Scientist: The target is a response regulator receiver domain-containing protein from Aquisalimonas: MASDRIEPVSIVVVDDAKFTLEMLRRVLETTGYTDIRIARSAAEALAMLGERQADILLADWLMPEMDGLGLTREVRAQDAGSGHRTSIILLSGKEEAGALTEAYASGVDHFVTKSPDSEALLEAVRVAVDRIGGSPK

The starting binder is this nanobody: QVQLVESGGGLVQAGGSLRLSCAASGSISSLNGMGWYRQAPGKERELVAAIIRDWGLTYYADSVKGRFTISRDNAKNTVYLQMNSLKPEDTAVYYCAAERKGTGEMYWGQGTQVTVSS

Backbone model:
Amino acid sequence: MASDRIEPVSIVVVDDAKFTLEMLRRVLETTGYTDIRIARSAAEALAMLGERQADILLADWLMPEMDGLGLTREVRAQDAGSGHRTSIILLSGKEEAGALTEAYASGVDHFVTKSPDSEALLEAVRVAVDRIGGSPK
Amino acid sequence: QVQLVESGGGLVQAGGSLRLSCAASGSISSLNGMGWYRQAPGKERELVAAIIRDWGLTYYADSVKGRFTISRDNAKNTVYLQMNSLKPEDTAVYYCAAERKGTGEMYWGQGTQVTVSS
């Protein structure tokens, strides 16, 4: 047989809100993702990524202590040493041009505006998966 | 501090309905979410439904979609869970929960038993 399987996409989800983490985990699980780790802070997410890399980081932009931009910078520094590039998706209620410019400069790959509809979130994840070669496209 | 008081649990036959209520009091102005968890014997506690302000959404677990409806009466600071078409698998202790944005601090009610007989 050809290769028996492709490693499941590894996703770390970061938000300081427990309800949001539970909601996001279930949305991703229902879509078919099976390797999902949740973190309540940027520090916790960094510890998880240090133990085992992820393909995708879904992070809330506004978090206490270290926000999603700070987390992005730390992950990019860590990635630079290993040749691995984590796909970083920030979840935001803001789309200000100045903030978006800084976020892209920090290494964010995609933004999702928080909304009642999960389609934008799932599309951003699908695009990230396509970039790592998990899709026939 | 936030105090949560649940009511409305009980025994019901399969196919029946119950309405749970959760009244919140105390320092409630900065709460980002309120919702319901349930825990069946021998199982982990699971999120059933929640109202989440910063996403502007109402969340439901797949197992309850179309059967359960969460709603909020802002004047009374009360969240309701209308449970229709109940199944024996819905038997659990239901816990009201609330969450403060920024700290992520969770507040829990004492739980109310829902028992669905076949």

Where do they meet?

Colleague: Every structure and effect here comes from prediction, with no binding measured. The site centers on a target helix bearing Phe19, Thr20, Met23 and Leu24, with Leu91 on a strand and loops around Asp16, Arg40 and Lys114. The nanobody meets it with CDR2, CDR3 and some framework. Its numbering is sequential, not an antibody scheme.

Scientist: What does the first mutation, G35T, do?

Colleague: The binder's Gly35, in CDR1, only grazes target Phe19. With threonine, computed binding goes up, and this becomes the parent sequence for the next step. Thr35 still just grazes Phe19, but binder Ile52 gains target Thr20, and binder Trp55 now touches target Ser115 and hydrogen-bonds to its backbone. Framework Tyr37 and Leu47 lose Phe19. The benefit may be indirect, through how CDR2 settles.

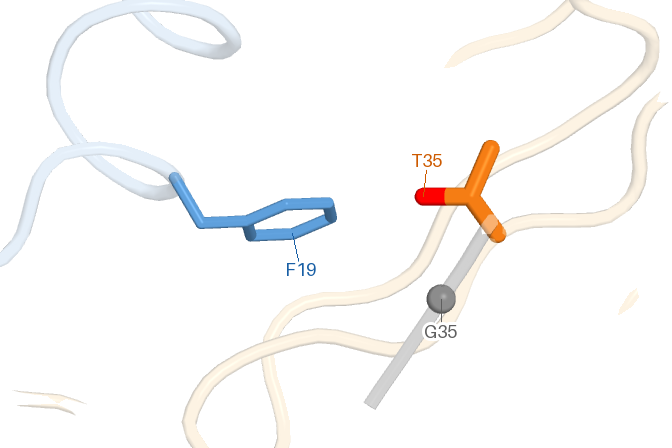
G35T beside target Phe19, with the old side chain gray, the new one orange and the target blue. Only one of the repeated predictions is pictured each time, with dashes for its possible hydrogen bonds; a bond that most other predictions lack is treated as absent in the text.

Scientist: And W55Y, in CDR2?

Colleague: Besides Ser115, Trp55 lies against target Thr20, Leu24, Leu91 and Lys114. Computed binding goes down, so tryptophan stays. Tyrosine reaches target Leu121 and hydrogen-bonds to target Asp15, but loses Ser115, while binder Ile52 and Leu57 lose helix contacts. The new contacts apparently cannot make up for those losses.

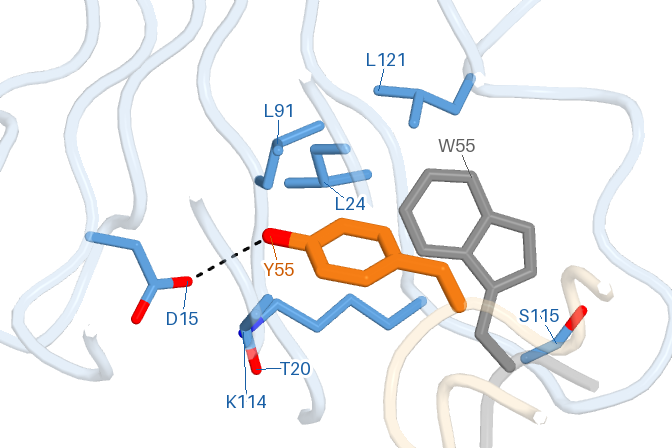
W55Y, with the old binder laid onto the new pose, among target residues including Asp15, Leu24 and Ser115.

Scientist: What about T58F?

Colleague: Thr58 in CDR2 brushes target Met23 and Pro116. Computed binding drops sharply, and the mutation is discarded. The binder can no longer be placed reliably, perhaps because the ring is too bulky here.

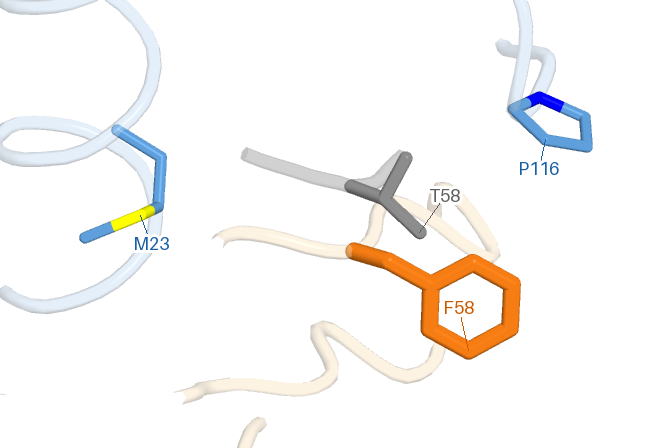
T58F with target Met23 and Pro116.

Scientist: How does D54A fare?

Colleague: In the starting design, CDR2's Asp54 forms a salt bridge with target Lys114 and sits near target Asp60, but in the parent sequence it has no consistent contact. Computed binding goes up, and alanine is carried forward. It has no consistent partner either, so contacts don't explain the gain. Removing a negative charge near Asp60 might help.

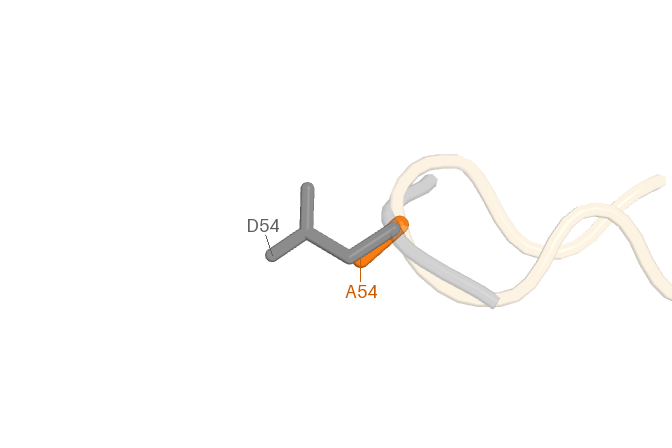
D54A, with no target residue near enough to draw.

Scientist: What does W55Y do alongside Ala54?

Colleague: Trp55 has the same partners as before. This time computed binding goes down steeply, and tryptophan is retained. Tyrosine again trades Ser115 for Asp15 and Leu121. Binder Ala54 and Gly56 form backbone hydrogen bonds with Ser115, which seem a poor substitute for the larger ring's fit.

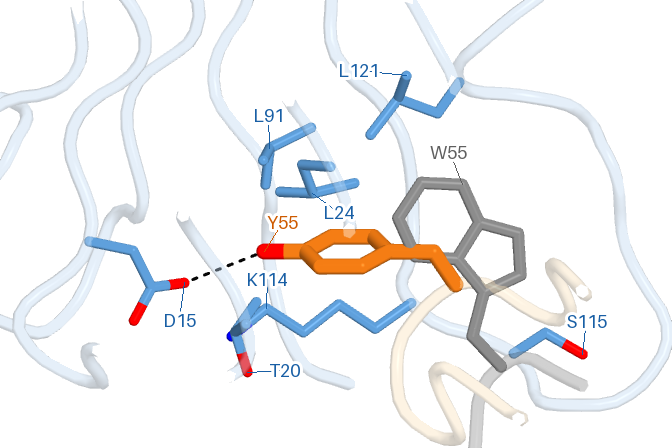
W55Y, with the old binder overlaid on the new pose, near target residues including Asp15, Ser115 and Leu121.

Scientist: And L57R?

Colleague: Leu57 in CDR2 rests against target Ser118. Computed binding falls a long way, so leucine stays. No dependable pose emerges; a long, charged side chain may suit this partly nonpolar surface badly.

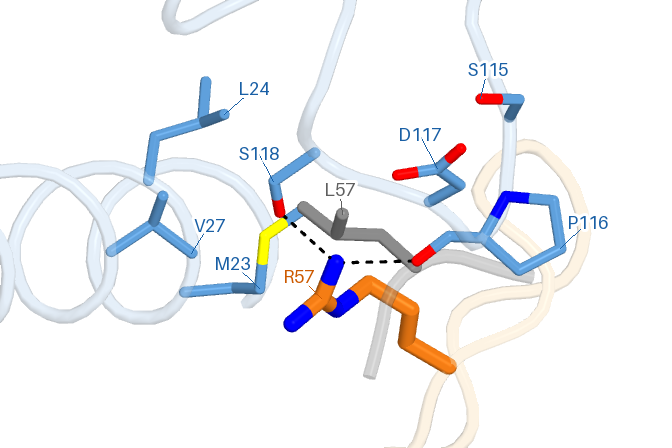
L57R among target residues including Met23, Val27 and Ser118.

Scientist: What happens next door with G56R?

Colleague: Binder Gly56 lightly touches target Pro116. There is a large fall in computed binding, and the parent sequence stands. With the pose uncertain, I can only suggest that the loop needs glycine's small size or backbone freedom.

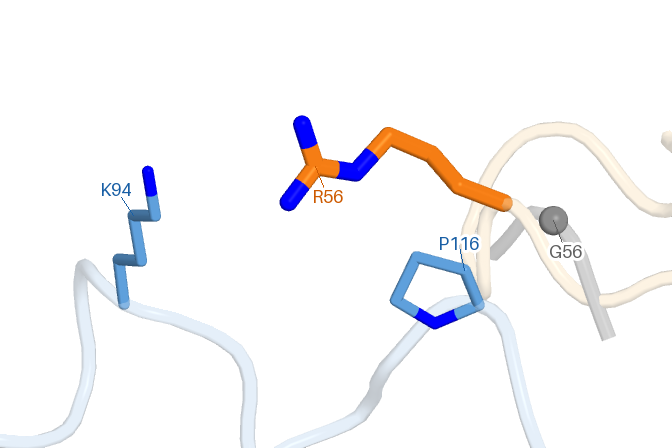
G56R with target Lys94 and Pro116.

Scientist: How about W55I?

Colleague: Trp55 spans the target from Thr20 and Leu24 to Leu91, Lys114 and Ser115. Isoleucine sends computed binding far down and is dropped. The binder has no convincing placement. Being hydrophobic is probably not enough, since isoleucine lacks both the broad ring and its hydrogen-bond donor.

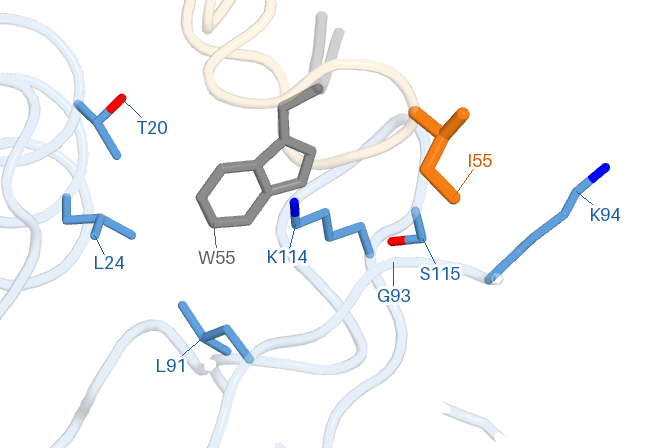
W55I among target residues including Leu24, Leu91 and Lys114.

Scientist: What does G33W do in CDR1?

Colleague: Gly33 makes only glancing contact with target Phe19. Computed binding goes down heavily, so glycine remains. There is no trustworthy pose to inspect, but tryptophan could crowd the target helix.

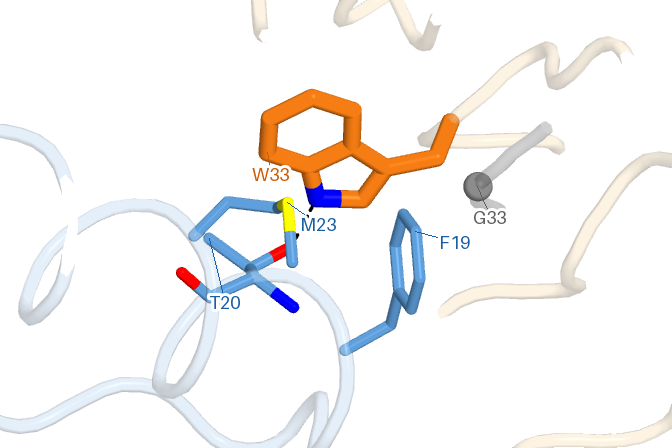
G33W with target Phe19, Thr20 and Met23.

Scientist: And W55G?

Colleague: This removes the binder ring lying between target Leu24, Leu91 and the Lys114 loop. Computed binding plunges, and the mutation is set aside. The prediction cannot settle on a pose, consistent with the loss of an anchor.

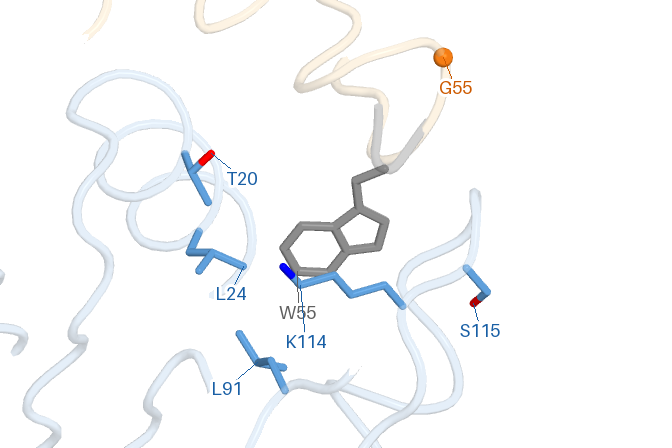
W55G, laid onto the earlier design's pose, with target Thr20, Leu24, Leu91, Lys114 and Ser115.

Scientist: What about G56D?

Colleague: Binder Gly56 still skims target Pro116. Aspartate takes computed binding down sharply and is not kept. The placement is again unreliable. Since both charges fare badly, losing glycine probably matters more than the sign of the charge.

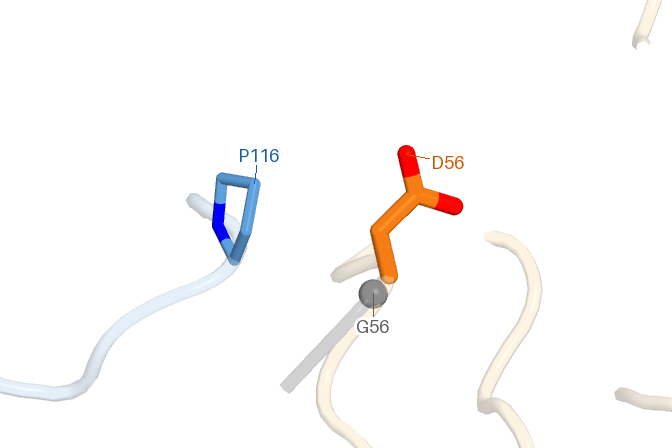
G56D beside target Pro116.

Scientist: How does T58Y turn out?

Colleague: Binder Thr58 sits at the fringe of target Met23, Val27 and Pro116. Computed binding goes far down, leaving the parent sequence unchanged. As with phenylalanine, no clear pose results, suggesting that a hydroxyl does not offset aromatic bulk.

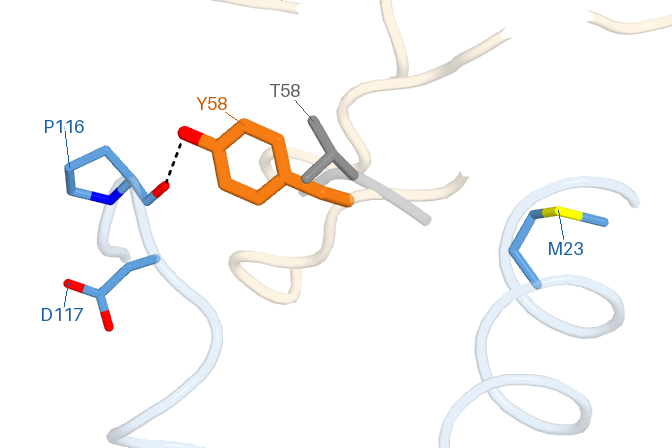
T58Y with target Met23, Pro116 and Asp117.

Scientist: What does G102L do in CDR3?

Colleague: Gly102 hydrogen-bonds through its backbone to target Arg40. Computed binding goes up, and leucine joins the parent sequence. The same bond persists with no new contact, so the reason is unclear. Leucine might restrict a flexible loop to a useful shape.

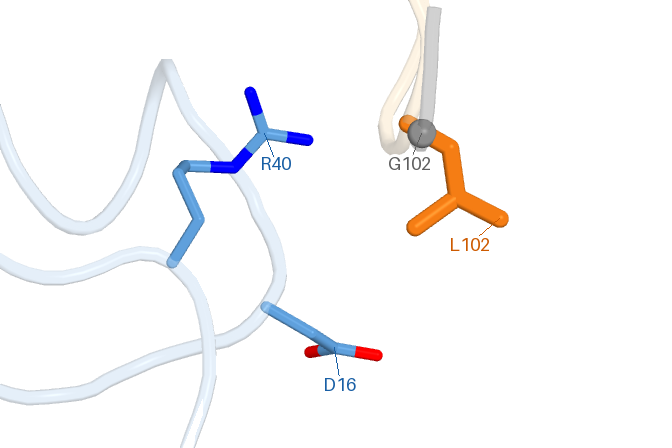
G102L with target Asp16 and Arg40.

Scientist: And L57R on this parent sequence?

Colleague: Binder Leu57 now contacts both Met23 and Ser118 of the target. Computed binding drops steeply again, so leucine is kept. The pose is uncertain, but a nonpolar side chain is plausibly the better neighbor for methionine.

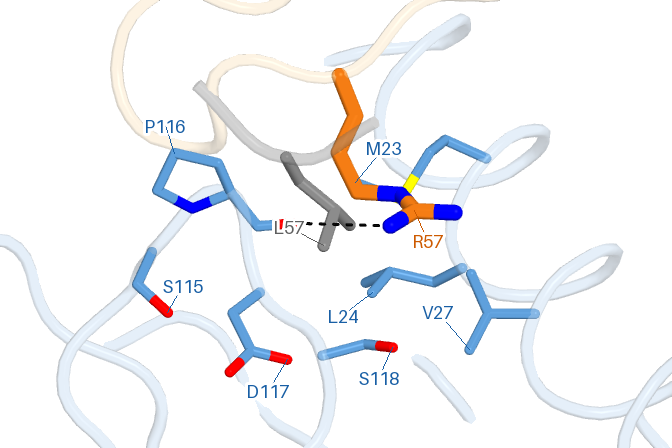
L57R near target residues including Met23, Pro116 and Ser118.

Scientist: What about G56R in this background?

Colleague: Binder Gly56 remains just within reach of target Pro116. Computed binding goes down by a wide margin, and glycine stays. Again there is no reliable placement, so the CDR3 mutation apparently does not ease this constraint.

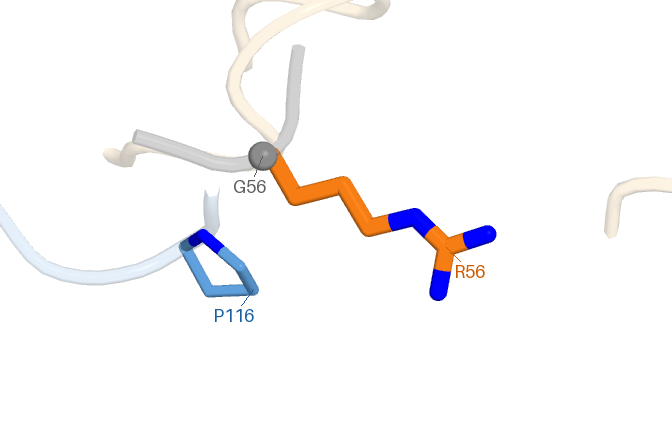
G56R beside target Pro116.

Scientist: And W55Y with Leu102 present?

Colleague: Trp55 retains its usual target partners, including the Ser115 backbone. The drop in computed binding is large, and tyrosine is rejected. The pose shifts: Tyr55 touches target Leu24, Leu91, Lys114 and Leu121 but loses Thr20 and Ser115, and binder Ile52 and Leu57 lose helix contacts. Tryptophan seems to position its neighbors too.

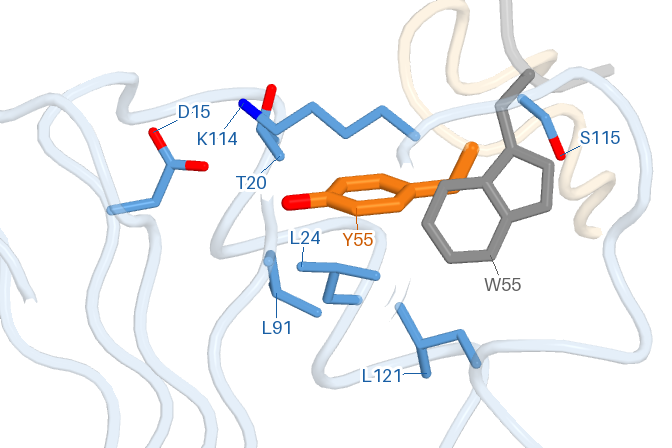
W55Y, with the old binder laid onto the new pose, among target residues including Thr20, Ser115 and Leu121.

Scientist: What does Y59F do?

Colleague: Tyr59 in CDR2 lies against target Met23 and Arg26. Computed binding holds about level, and the parent sequence keeps tyrosine. Phenylalanine preserves both contacts, while binder Leu47 gains Arg26. The ring probably matters more than the hydroxyl.

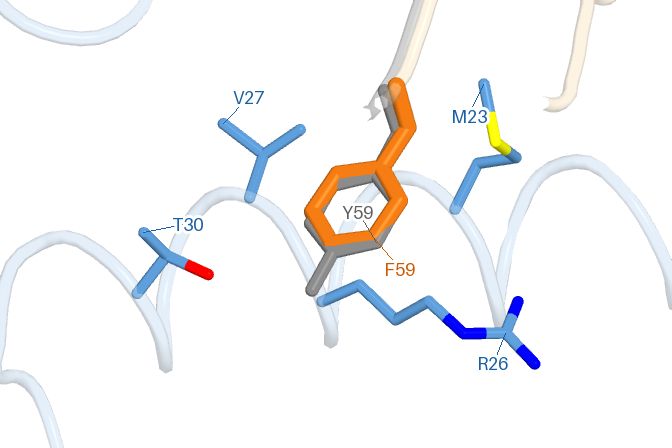
Y59F with target Met23, Arg26, Val27 and Thr30.

Scientist: Which design comes out best overall?

Colleague: The one carrying G35T, D54A and G102L: QVQLVESGGGLVQAGGSLRLSCAASGSISSLNGMTWYRQAPGKERELVAAIIRAWGLTYYADSVKGRFTISRDNAKNTVYLQMNSLKPEDTAVYYCAAERKLTGEMYWGQGTQVTVSS

Its computed binding is far above the starting design's, with moderate confidence in the predicted interface.

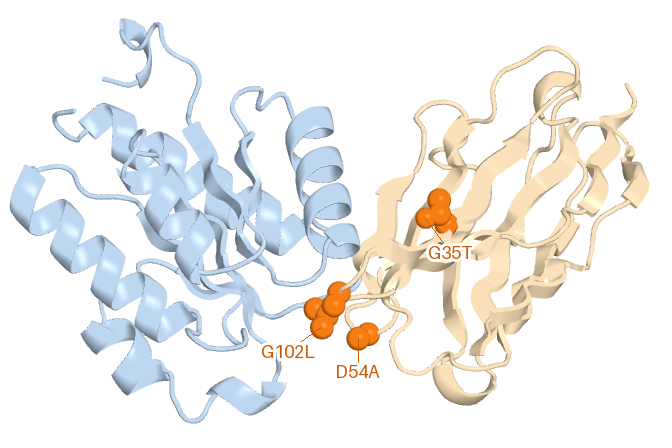
The final complex, with the target pale blue, the binder pale orange and the side chains changed by G35T, D54A and G102L as orange spheres.

Scientist: So what does this target want from a binder?

Colleague: The predictions favor tryptophan at binder position 55, reaching target Thr20, Leu24, Leu91 and Lys114 while hydrogen-bonding to the Ser115 backbone. Around it, the binder's nonpolar Ala50, Ile52 and Leu57 cover target Met23, joined by tyrosine or phenylalanine at 59, and binder Ile52 and Glu99 meet target Phe19. Hydrogen bonds link binder Asn32 to target Thr20, and the backbones of binder Thr58 and Leu102 to target Pro116 and Arg40, respectively.

They also favor threonine at 35, alanine at 54 and leucine at 102, although those side chains make little direct contact. They argue against shrinking Trp55, putting charged residues in place of Gly56, placing arginine at 57, or adding large aromatic rings at 33 or 58.